# Fitting a nanobody to a spider toxin

A tyrosine sits on a loop of U44-Liphistoxin-Lsp1a_1, from the spider Liphistius, with acidic residues to one side and a hydrophobic patch to the other. This was the site addressed by a 126-residue nanobody. All structures and binding outcomes here are computational predictions, and none was measured.

Target: MKTLFLFLCVLLMIRQHSGAKFCTTSKDCSSQECCVQPDRAADYRQCEELGKPGDYCVLNNTPNKDGVYSGTCPCEQATICRHPCKYCFLPNCEVKENV

Starting nanobody: QVQLVESGGGLVQAGGSLRLSCAVSGRTFRIRAMGWFRQAPGKEREFVATIIRVGDITLYADSVKGRFTISRDTAKNMVFLQMNSLKIEDTALYYCAVSESRSIRNFIDPDNYDYWGQGTQVTVSS

Predicted starting complex, target first:
């Protein structure tokens, strides 16, 4: 019984952790997120995390007038969307080289 | 969390066509790529095609380029594989798979896909 309860708690935590927060603008999301319309057929917008090192990205990813992004969020401030990556199919977020 | 059910497999003569369907259910809003893989007897599972949520970018194995088309219907949570000009070497068990990862750098690697269907058999006869 305790084992089943713990398993159910883990499943609930996974479901809650991966649950979408819907948004109308990026102001509805945390500072490490943006509001995105996942694809052209979607009739909803959701908060997603900013791109981290190694995440794929879109070059010149510009939001609309409401601050909503198409497809995916931009890279986080410490990174830049760069292509080509020698072994990448898509552009990805890379740590800025300031040294 | 995500369930996938393939359909549309069967027996077809070489040069013929089939359309595979994959019904995707559960928590689909985190899906970032949807793909098809296949496994012939005695061989490893191989990449066939994938469609990436960003820009609906498609990628195909060289062996199927120009003959197969991957597509999706977001409203119905479905992904499709239109297979034309089928060859005997296309005979395999075809799997639908999805990835929730944004860090997927190699879409041909089955280890980068989080959920899998049980497969649908395609058999191409001479």
């Amino acid at each position: 019984m305790k084992t089943l309860f713990l398993f159910l708690c883990v499943l609930l935590m996974i479901r809650q952790h991966s649950g979408a927060k819907f948004c109308t603008t990026s102001k509805d999301c945390s500072s490490q997120e943006c509001c995105v319309q996942p694809d052209r057929a979607a009739d909803y917008r959701q908060c997603e995390e900013l791109g981290k090192p190694g995440d794929y990205c879109v070059l010149n990813n510009t939001p609309n007038k409401d601050g909503v992004y198409s497809g995916t969020c931009p890279c986080e401030q410490a990174t830049i969307c760069r292509h080509p990556c020698k072994y990448c199919f898509l552009p990805n977020c890379e740590v800025k080289e300031n040294v | 969390q995500v369930q996938l059910v393939e359909s549309g497999g069967g027996l077809v003569q070489a040069g013929g066509s089939l359309r595979l369907s994959c019904a995707v259910s559960g928590r689909t809003f985190r899906i970032r790529a949807m793909g098809w893989f296949r496994q012939a007897p005695g061989k490893e599972r191989e990449f066939v095609a994938t469609i990436i949520r960003v820009g609906d970018i498609t990628l195909y194995a060289d062996s199927v380029k120009g003959r197969f088309t991957i597509s999706r219907d977001t409203a119905k949570n479905m992904v499709f594989l239109q297979m034309n000009s089928l060859k005997i070497e296309d005979t395999a068990l075809y799997y639908c798979a999805v990835s929730e990862s944004r860090s997927i750098r190699n879409f041909i690697d089955p280890d980068n896909y989080d959920y899998w269907g049980q497969g649908t058999q395609v058999t191409v006869s001479s």

Both chains are numbered sequentially, without an antibody scheme. The tyrosine is target Y56, initially contacted by the nanobody's V54 in CDR2 and R102 and I104 in CDR3. Nanobody R32 and R53 formed salt bridges with target E48, and framework R72 with target D39. Nanobody I52, I57, L59 and F107 covered the target's F89/L90 patch. Every swap below was in the nanobody, and each variant was compared with its parent, the best design up to that point.

## 1. F29→G / D111→N

This pair gave a predicted gain. In CDR1, F29 had rested against target S18, G19 and A20. Glycine gave up that packing but kept the backbone hydrogen bond to target Q46, while CDR3 position 111 had no steady contact either way. Elsewhere, nanobody F107 reached target Y56, and I104 formed a backbone hydrogen bond with target G54. The phenyl ring seemed dispensable, although neither swap could be credited alone. Both were carried forward.

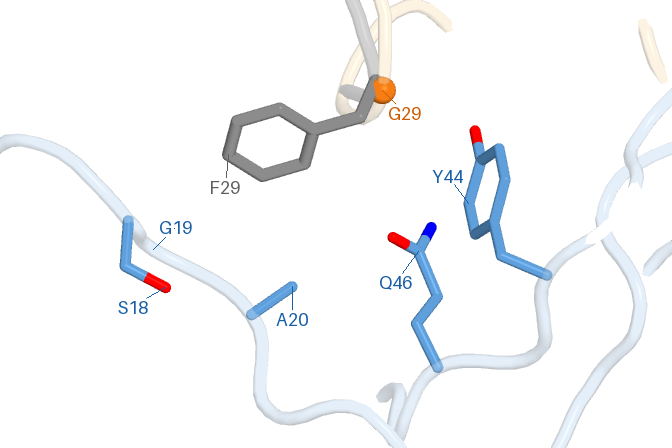
F29→G near target S18, G19, A20 and Q46, with the old side chain in gray, the new in orange and target residues in blue. Only one of the repeated predictions is pictured each time, with dashes for its possible hydrogen bonds; the text counts only contacts that most of the models share.

## 2. G29→V

Predicted binding was reduced. Valine lost the backbone hydrogen bond to target Q46 and merely grazed target G19. It may have shifted CDR1 without offering useful packing in return, and the parent kept its glycine.

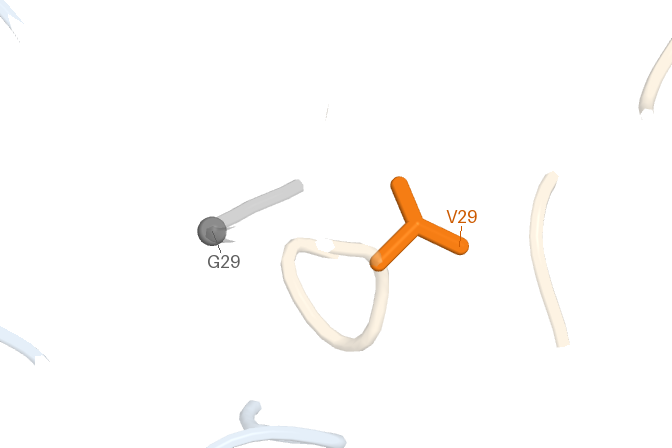
G29→V, with the old binder laid onto the new pose and no target residue close enough to draw.

## 3. G29→D / I52→L / N106→G

The variant was predicted to bind better. D29 preserved the hydrogen bond to target Q46. In CDR2, leucine took over from I52, which by now lay against target Y56, and CDR3 position 106 remained out of steady contact. Nanobody I57 moved from target L90 to Y56, L59 picked up L90, and R102 traded some of its Y56 contact for target E49. This repacking may have helped, but the swaps were not separated. All three entered the parent.

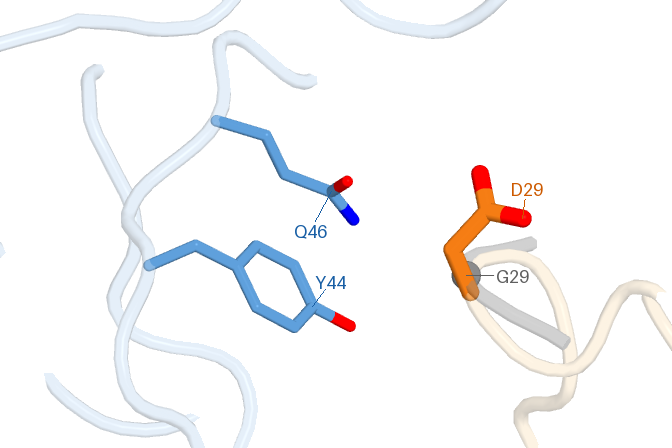
G29→D beside target Y44 and Q46.

## 4. V54→N

Predicted binding was essentially unchanged. This CDR2 valine had touched target Y56, G71 and T72, whereas the polar asparagine retained only G71. Its hydrophobic contacts apparently contributed little, but the amide brought no advantage and V54 stayed.

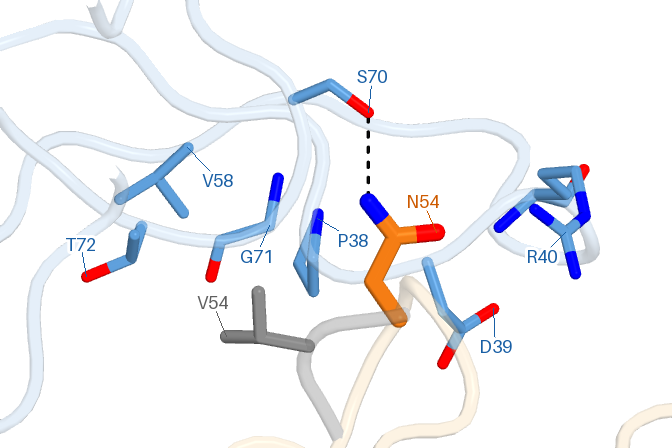
V54→N among target P38, D39, V58, G71 and T72.

## 5. N112→G

This swap was expected to make a stronger binder. Neither residue at this CDR3 position contacted the target steadily, yet nanobody R102 gained a salt bridge with target E49, and I104 extended onto target C88 and F89. Glycine permits backbone angles that other residues disfavor, so it plausibly let the loop seat more fully. This variant became the parent.

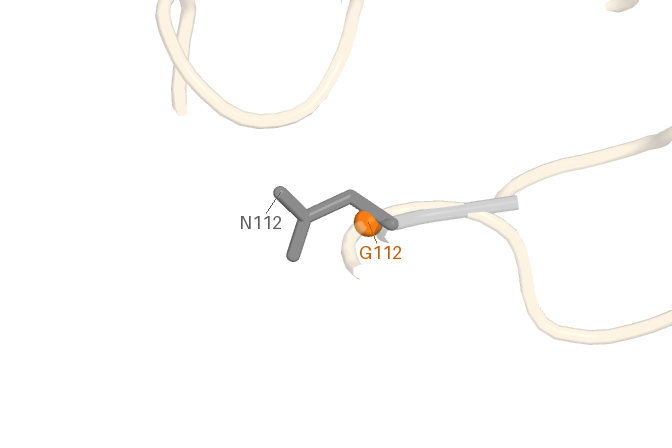
N112→G, with no target residue near enough to be shown.

## 6. L52→E

The result was a large predicted loss. Glutamate still lay against target Y56, but it put a charge into a hydrophobic cluster, on a target face already rich in acids. Nanobody R102 also lost its E49 salt bridge and its hydrogen bond to the target L50 backbone. The cost of burying a carboxylate is a likely explanation, and leucine was retained.

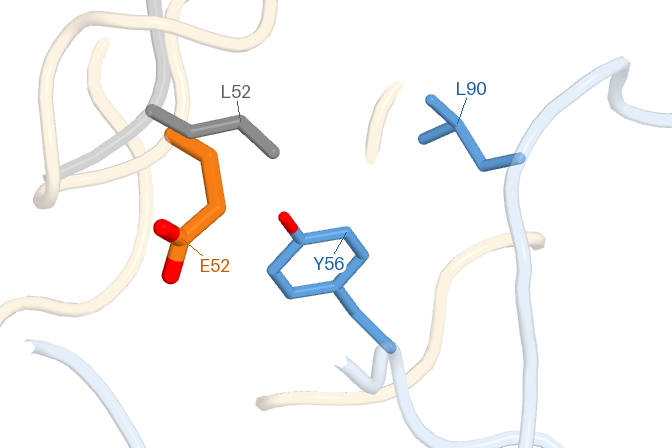
L52→E next to target Y56 and L90.

## 7. D29→S / Y113→A

Predicted binding was sharply reduced, and the pair was dropped. In the current parent D29 only brushed target A20, Y44 and Q46, and serine actually restored the Q46 backbone hydrogen bond. Y113 had no steady target contact, but its ring may have supported the base of CDR3. The loss of the bond between nanobody I104 and target G54 would fit that idea, though Y113→A was never tried alone.

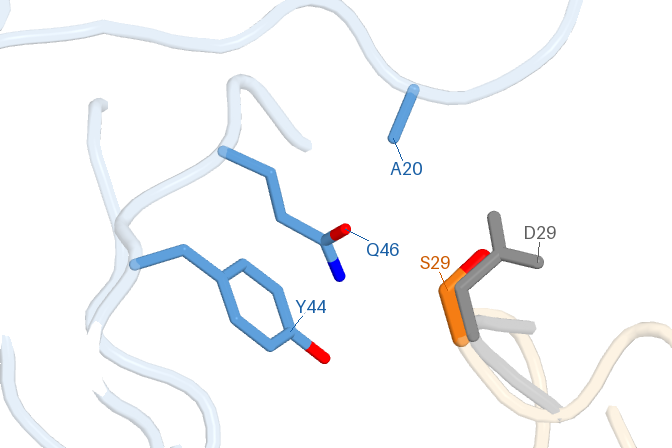
D29→S near target A20, Y44 and Q46.

## 8. D29→I / R105→P / I108→L

This combination was predicted to bind much worse. I29 met target Y44 and recovered the Q46 hydrogen bond, but CDR3 gave up ground. Proline removed R105's hydrogen bond to the target Y87 backbone, and leucine failed to reproduce I108's contact with target F89. Those losses, or proline's constraint on the loop, probably outweighed anything gained in CDR1. The parent stood.

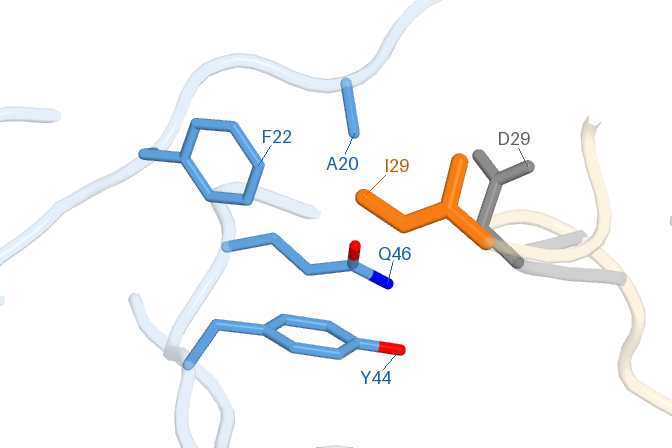
D29→I alongside target A20, F22, Y44 and Q46.

## 9. R27→S

The predicted effect was neutral. R27 in CDR1 had only skimmed target G19, and serine made no steady contact, as might be expected at the rim of an interface. Nanobody R53 switched its salt bridge from target E48 to D39, suggesting that either acid could serve. The swap was not kept.

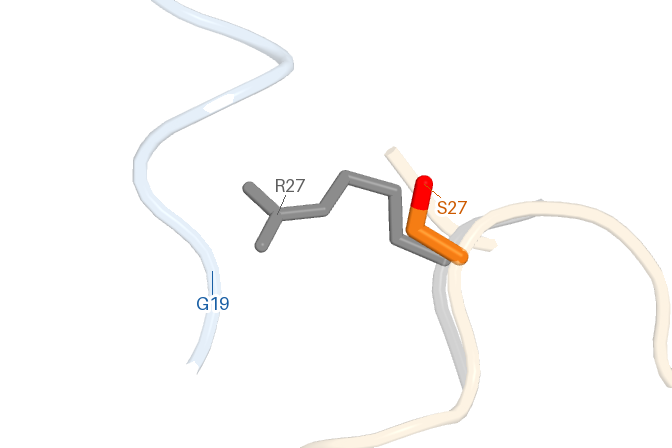
R27→S near target G19.

## 10. R102→K / S103→K / G106→N

These swaps brought a large predicted loss and were discarded. R102 had bridged target E49 and D55 while hydrogen bonding to the backbone of E49 and L50. Lysine kept the D55 salt bridge but lost the E49 bridge and the L50 bond. K103 added its own bridge to D55, and N106 made no steady contact. Arginine's broad guanidinium can engage more partners than lysine's amine, which may explain why extra charge did not compensate. Reversing the earlier glycine swap at 106 could also have contributed.

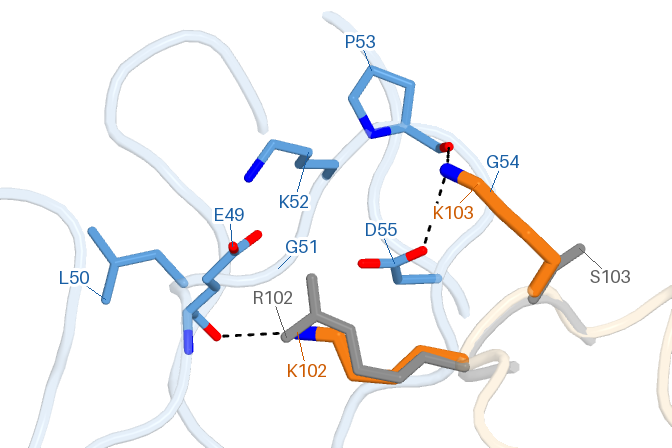
R102→K / S103→K against the target stretch from E49 to D55.

## 11. R53→T / R105→P

The variant was expected to be a far weaker binder. In CDR2, R53 had lain along target P38, paired with E48 and hydrogen bonded to the G71 backbone. Short, uncharged threonine only skirted P38 and D39. Proline again eliminated the bond to target Y87, so either swap could have been responsible. Both arginines stayed.

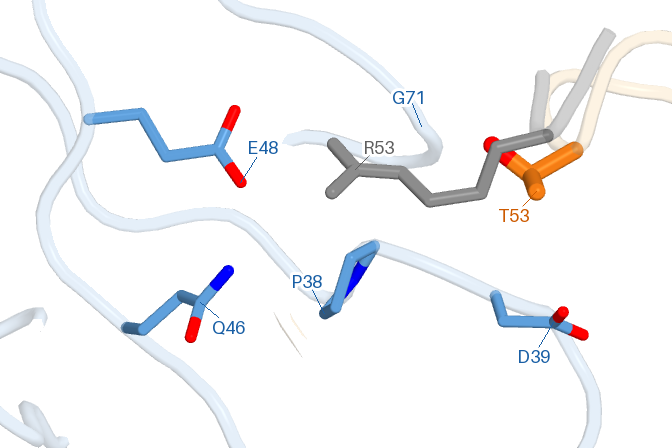
R53→T amid target P38, D39, E48 and G71.

## 12. I104→V / R105→Y

Predicted binding fell, so neither swap was adopted. I104 had spanned target Y56, C88, F89, L90 and N92, and valine, one carbon smaller, lost C88 and F89. Y105 leaned on F89 in place of arginine's bond to Y87, while nanobody L59 and I108 both let go of F89. The new ring apparently could not replace the distributed aliphatic packing.

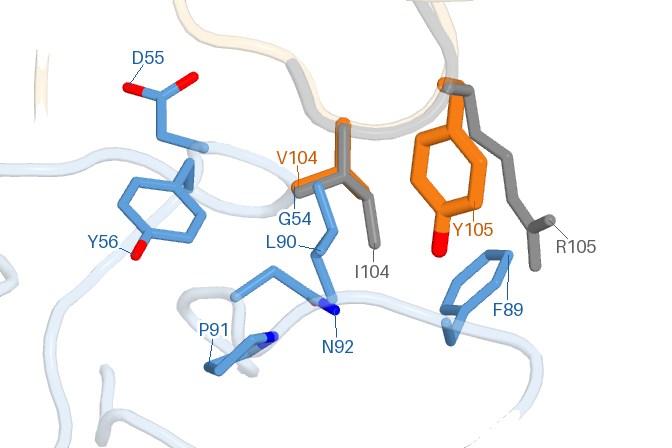
I104→V / R105→Y by target Y56, F89, L90 and N92.

## 13. L52→G

Predicted binding dropped steeply. Without a side chain, position 52 lost target Y56, and nanobody I104 slipped off target C88. Glycine probably left a gap in the cluster or loosened CDR2. Together with the glutamate result, this argued for hydrophobic bulk here, and L52 remained.

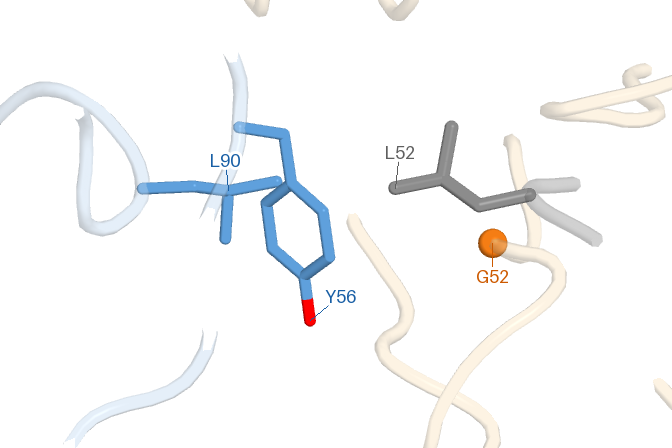
L52→G facing target Y56 and L90.

## 14. V54→Q

Predicted binding stayed about level. Glutamine preserved valine's contacts with target Y56, G71 and T72 and also reached V58. With asparagine touching less and glutamine more, both to little effect, this position looked tolerant. The parent was unchanged.

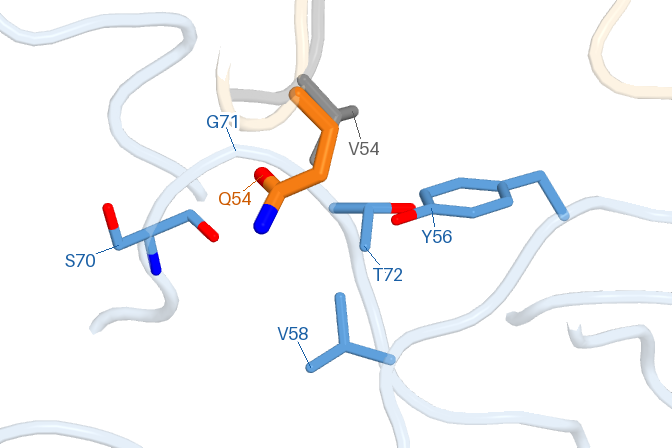
V54→Q close to target Y56, V58, G71 and T72.

## 15. V54→N / F107→W

Together these were predicted to bind far worse and were set aside. N54 left target Y56, G71 and T72 and only grazed P38 and D39. In CDR3, tryptophan kept F107's contact with Y56 but lost L90, and nanobody I104 lost its bond to target G54. Because V54→N had been neutral in an earlier parent, the bulkier indole was the likelier cause.

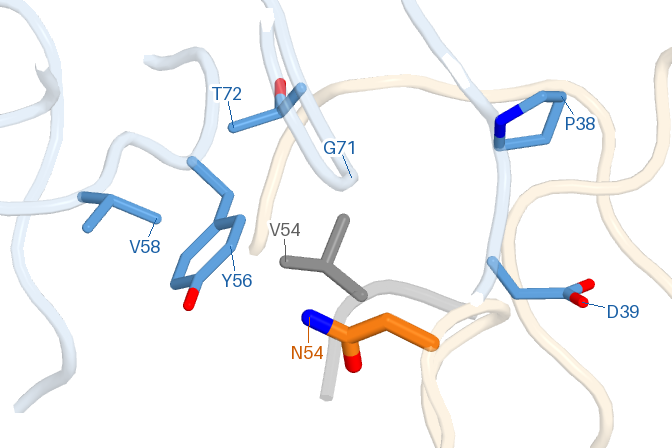
V54→N near target P38, D39, Y56, G71 and T72.

## 16. L52→W / L59→A

A large predicted loss followed. W52 reached target L90 as well as Y56, while alanine at CDR2 position 59 retained F89 but lost L90. Nanobody I104 withdrew from target C88 and F89. Tryptophan may have crowded CDR3, or alanine may have left the patch poorly covered. Both leucines were kept.

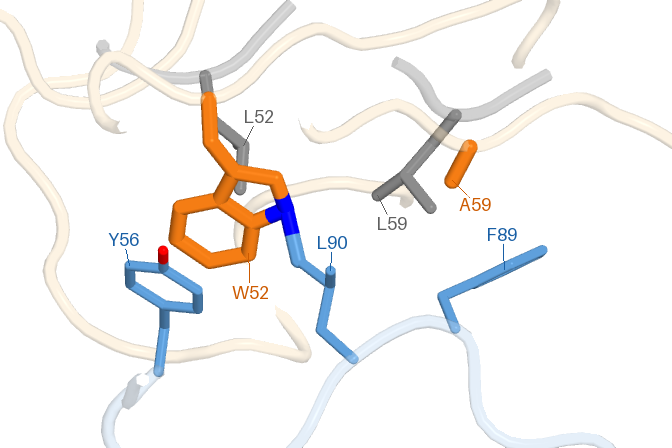
L52→W / L59→A around target Y56, F89 and L90.

## 17. I108→E

This was expected to be a weaker binder. I108 had rested on target F89, whereas glutamate found no steady partner, and nanobody L52 and I57 came away from target Y56. A carboxylate is a poor match for a phenyl ring, and losing that contact may have unsettled the neighboring packing. Isoleucine stayed.

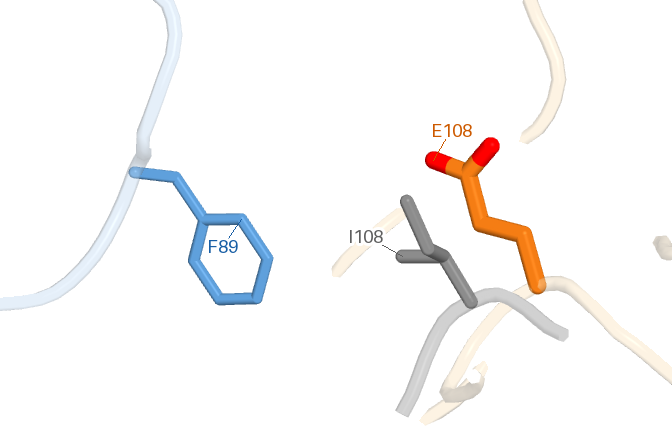
I108→E beside target F89.

## What the target wants

The best design was variant 5, carrying F29→D / I52→L / N106→G / D111→N / N112→G relative to the start. It was predicted to bind far better than the starting nanobody, with moderate confidence in the modelled interface.

Final nanobody: QVQLVESGGGLVQAGGSLRLSCAVSGRTDRIRAMGWFRQAPGKEREFVATILRVGDITLYADSVKGRFTISRDTAKNMVFLQMNSLKIEDTALYYCAVSESRSIRGFIDPNGYDYWGQGTQVTVSS

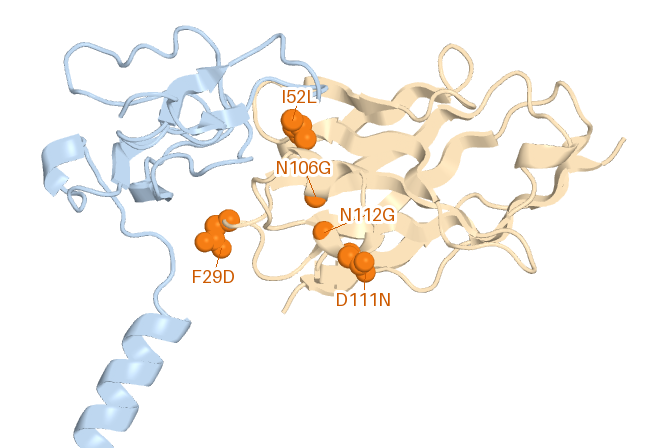
The final complex, with the target in pale blue, the nanobody in pale orange and side chains that differ from the start as orange spheres.

The predictions favored a close-fitting hydrophobic cluster over target Y56, F89 and L90, built from nanobody L52, I57, L59, I104, F107 and I108. Single swaps supported leucine at 52 and isoleucine at 108. Evidence for the others was less direct, coming from contacts or combined swaps.

Around that cluster, the models favored arginines reaching acids and backbone atoms: R102 at target E49 and D55, R53 at E48 and G71, and R105 at Y87. R32 and R72 also held salt bridges but were never varied. Glycine was favored at 112, probably for loop shape, while 27 and 54 tolerated the polar replacements tried.

The predictions argued against glutamate at 52 or 108, glycine at 52 and valine at 29. With less certainty, they also disfavored tryptophan in the cluster, lysine at 102, proline at 105 and removal of Y113.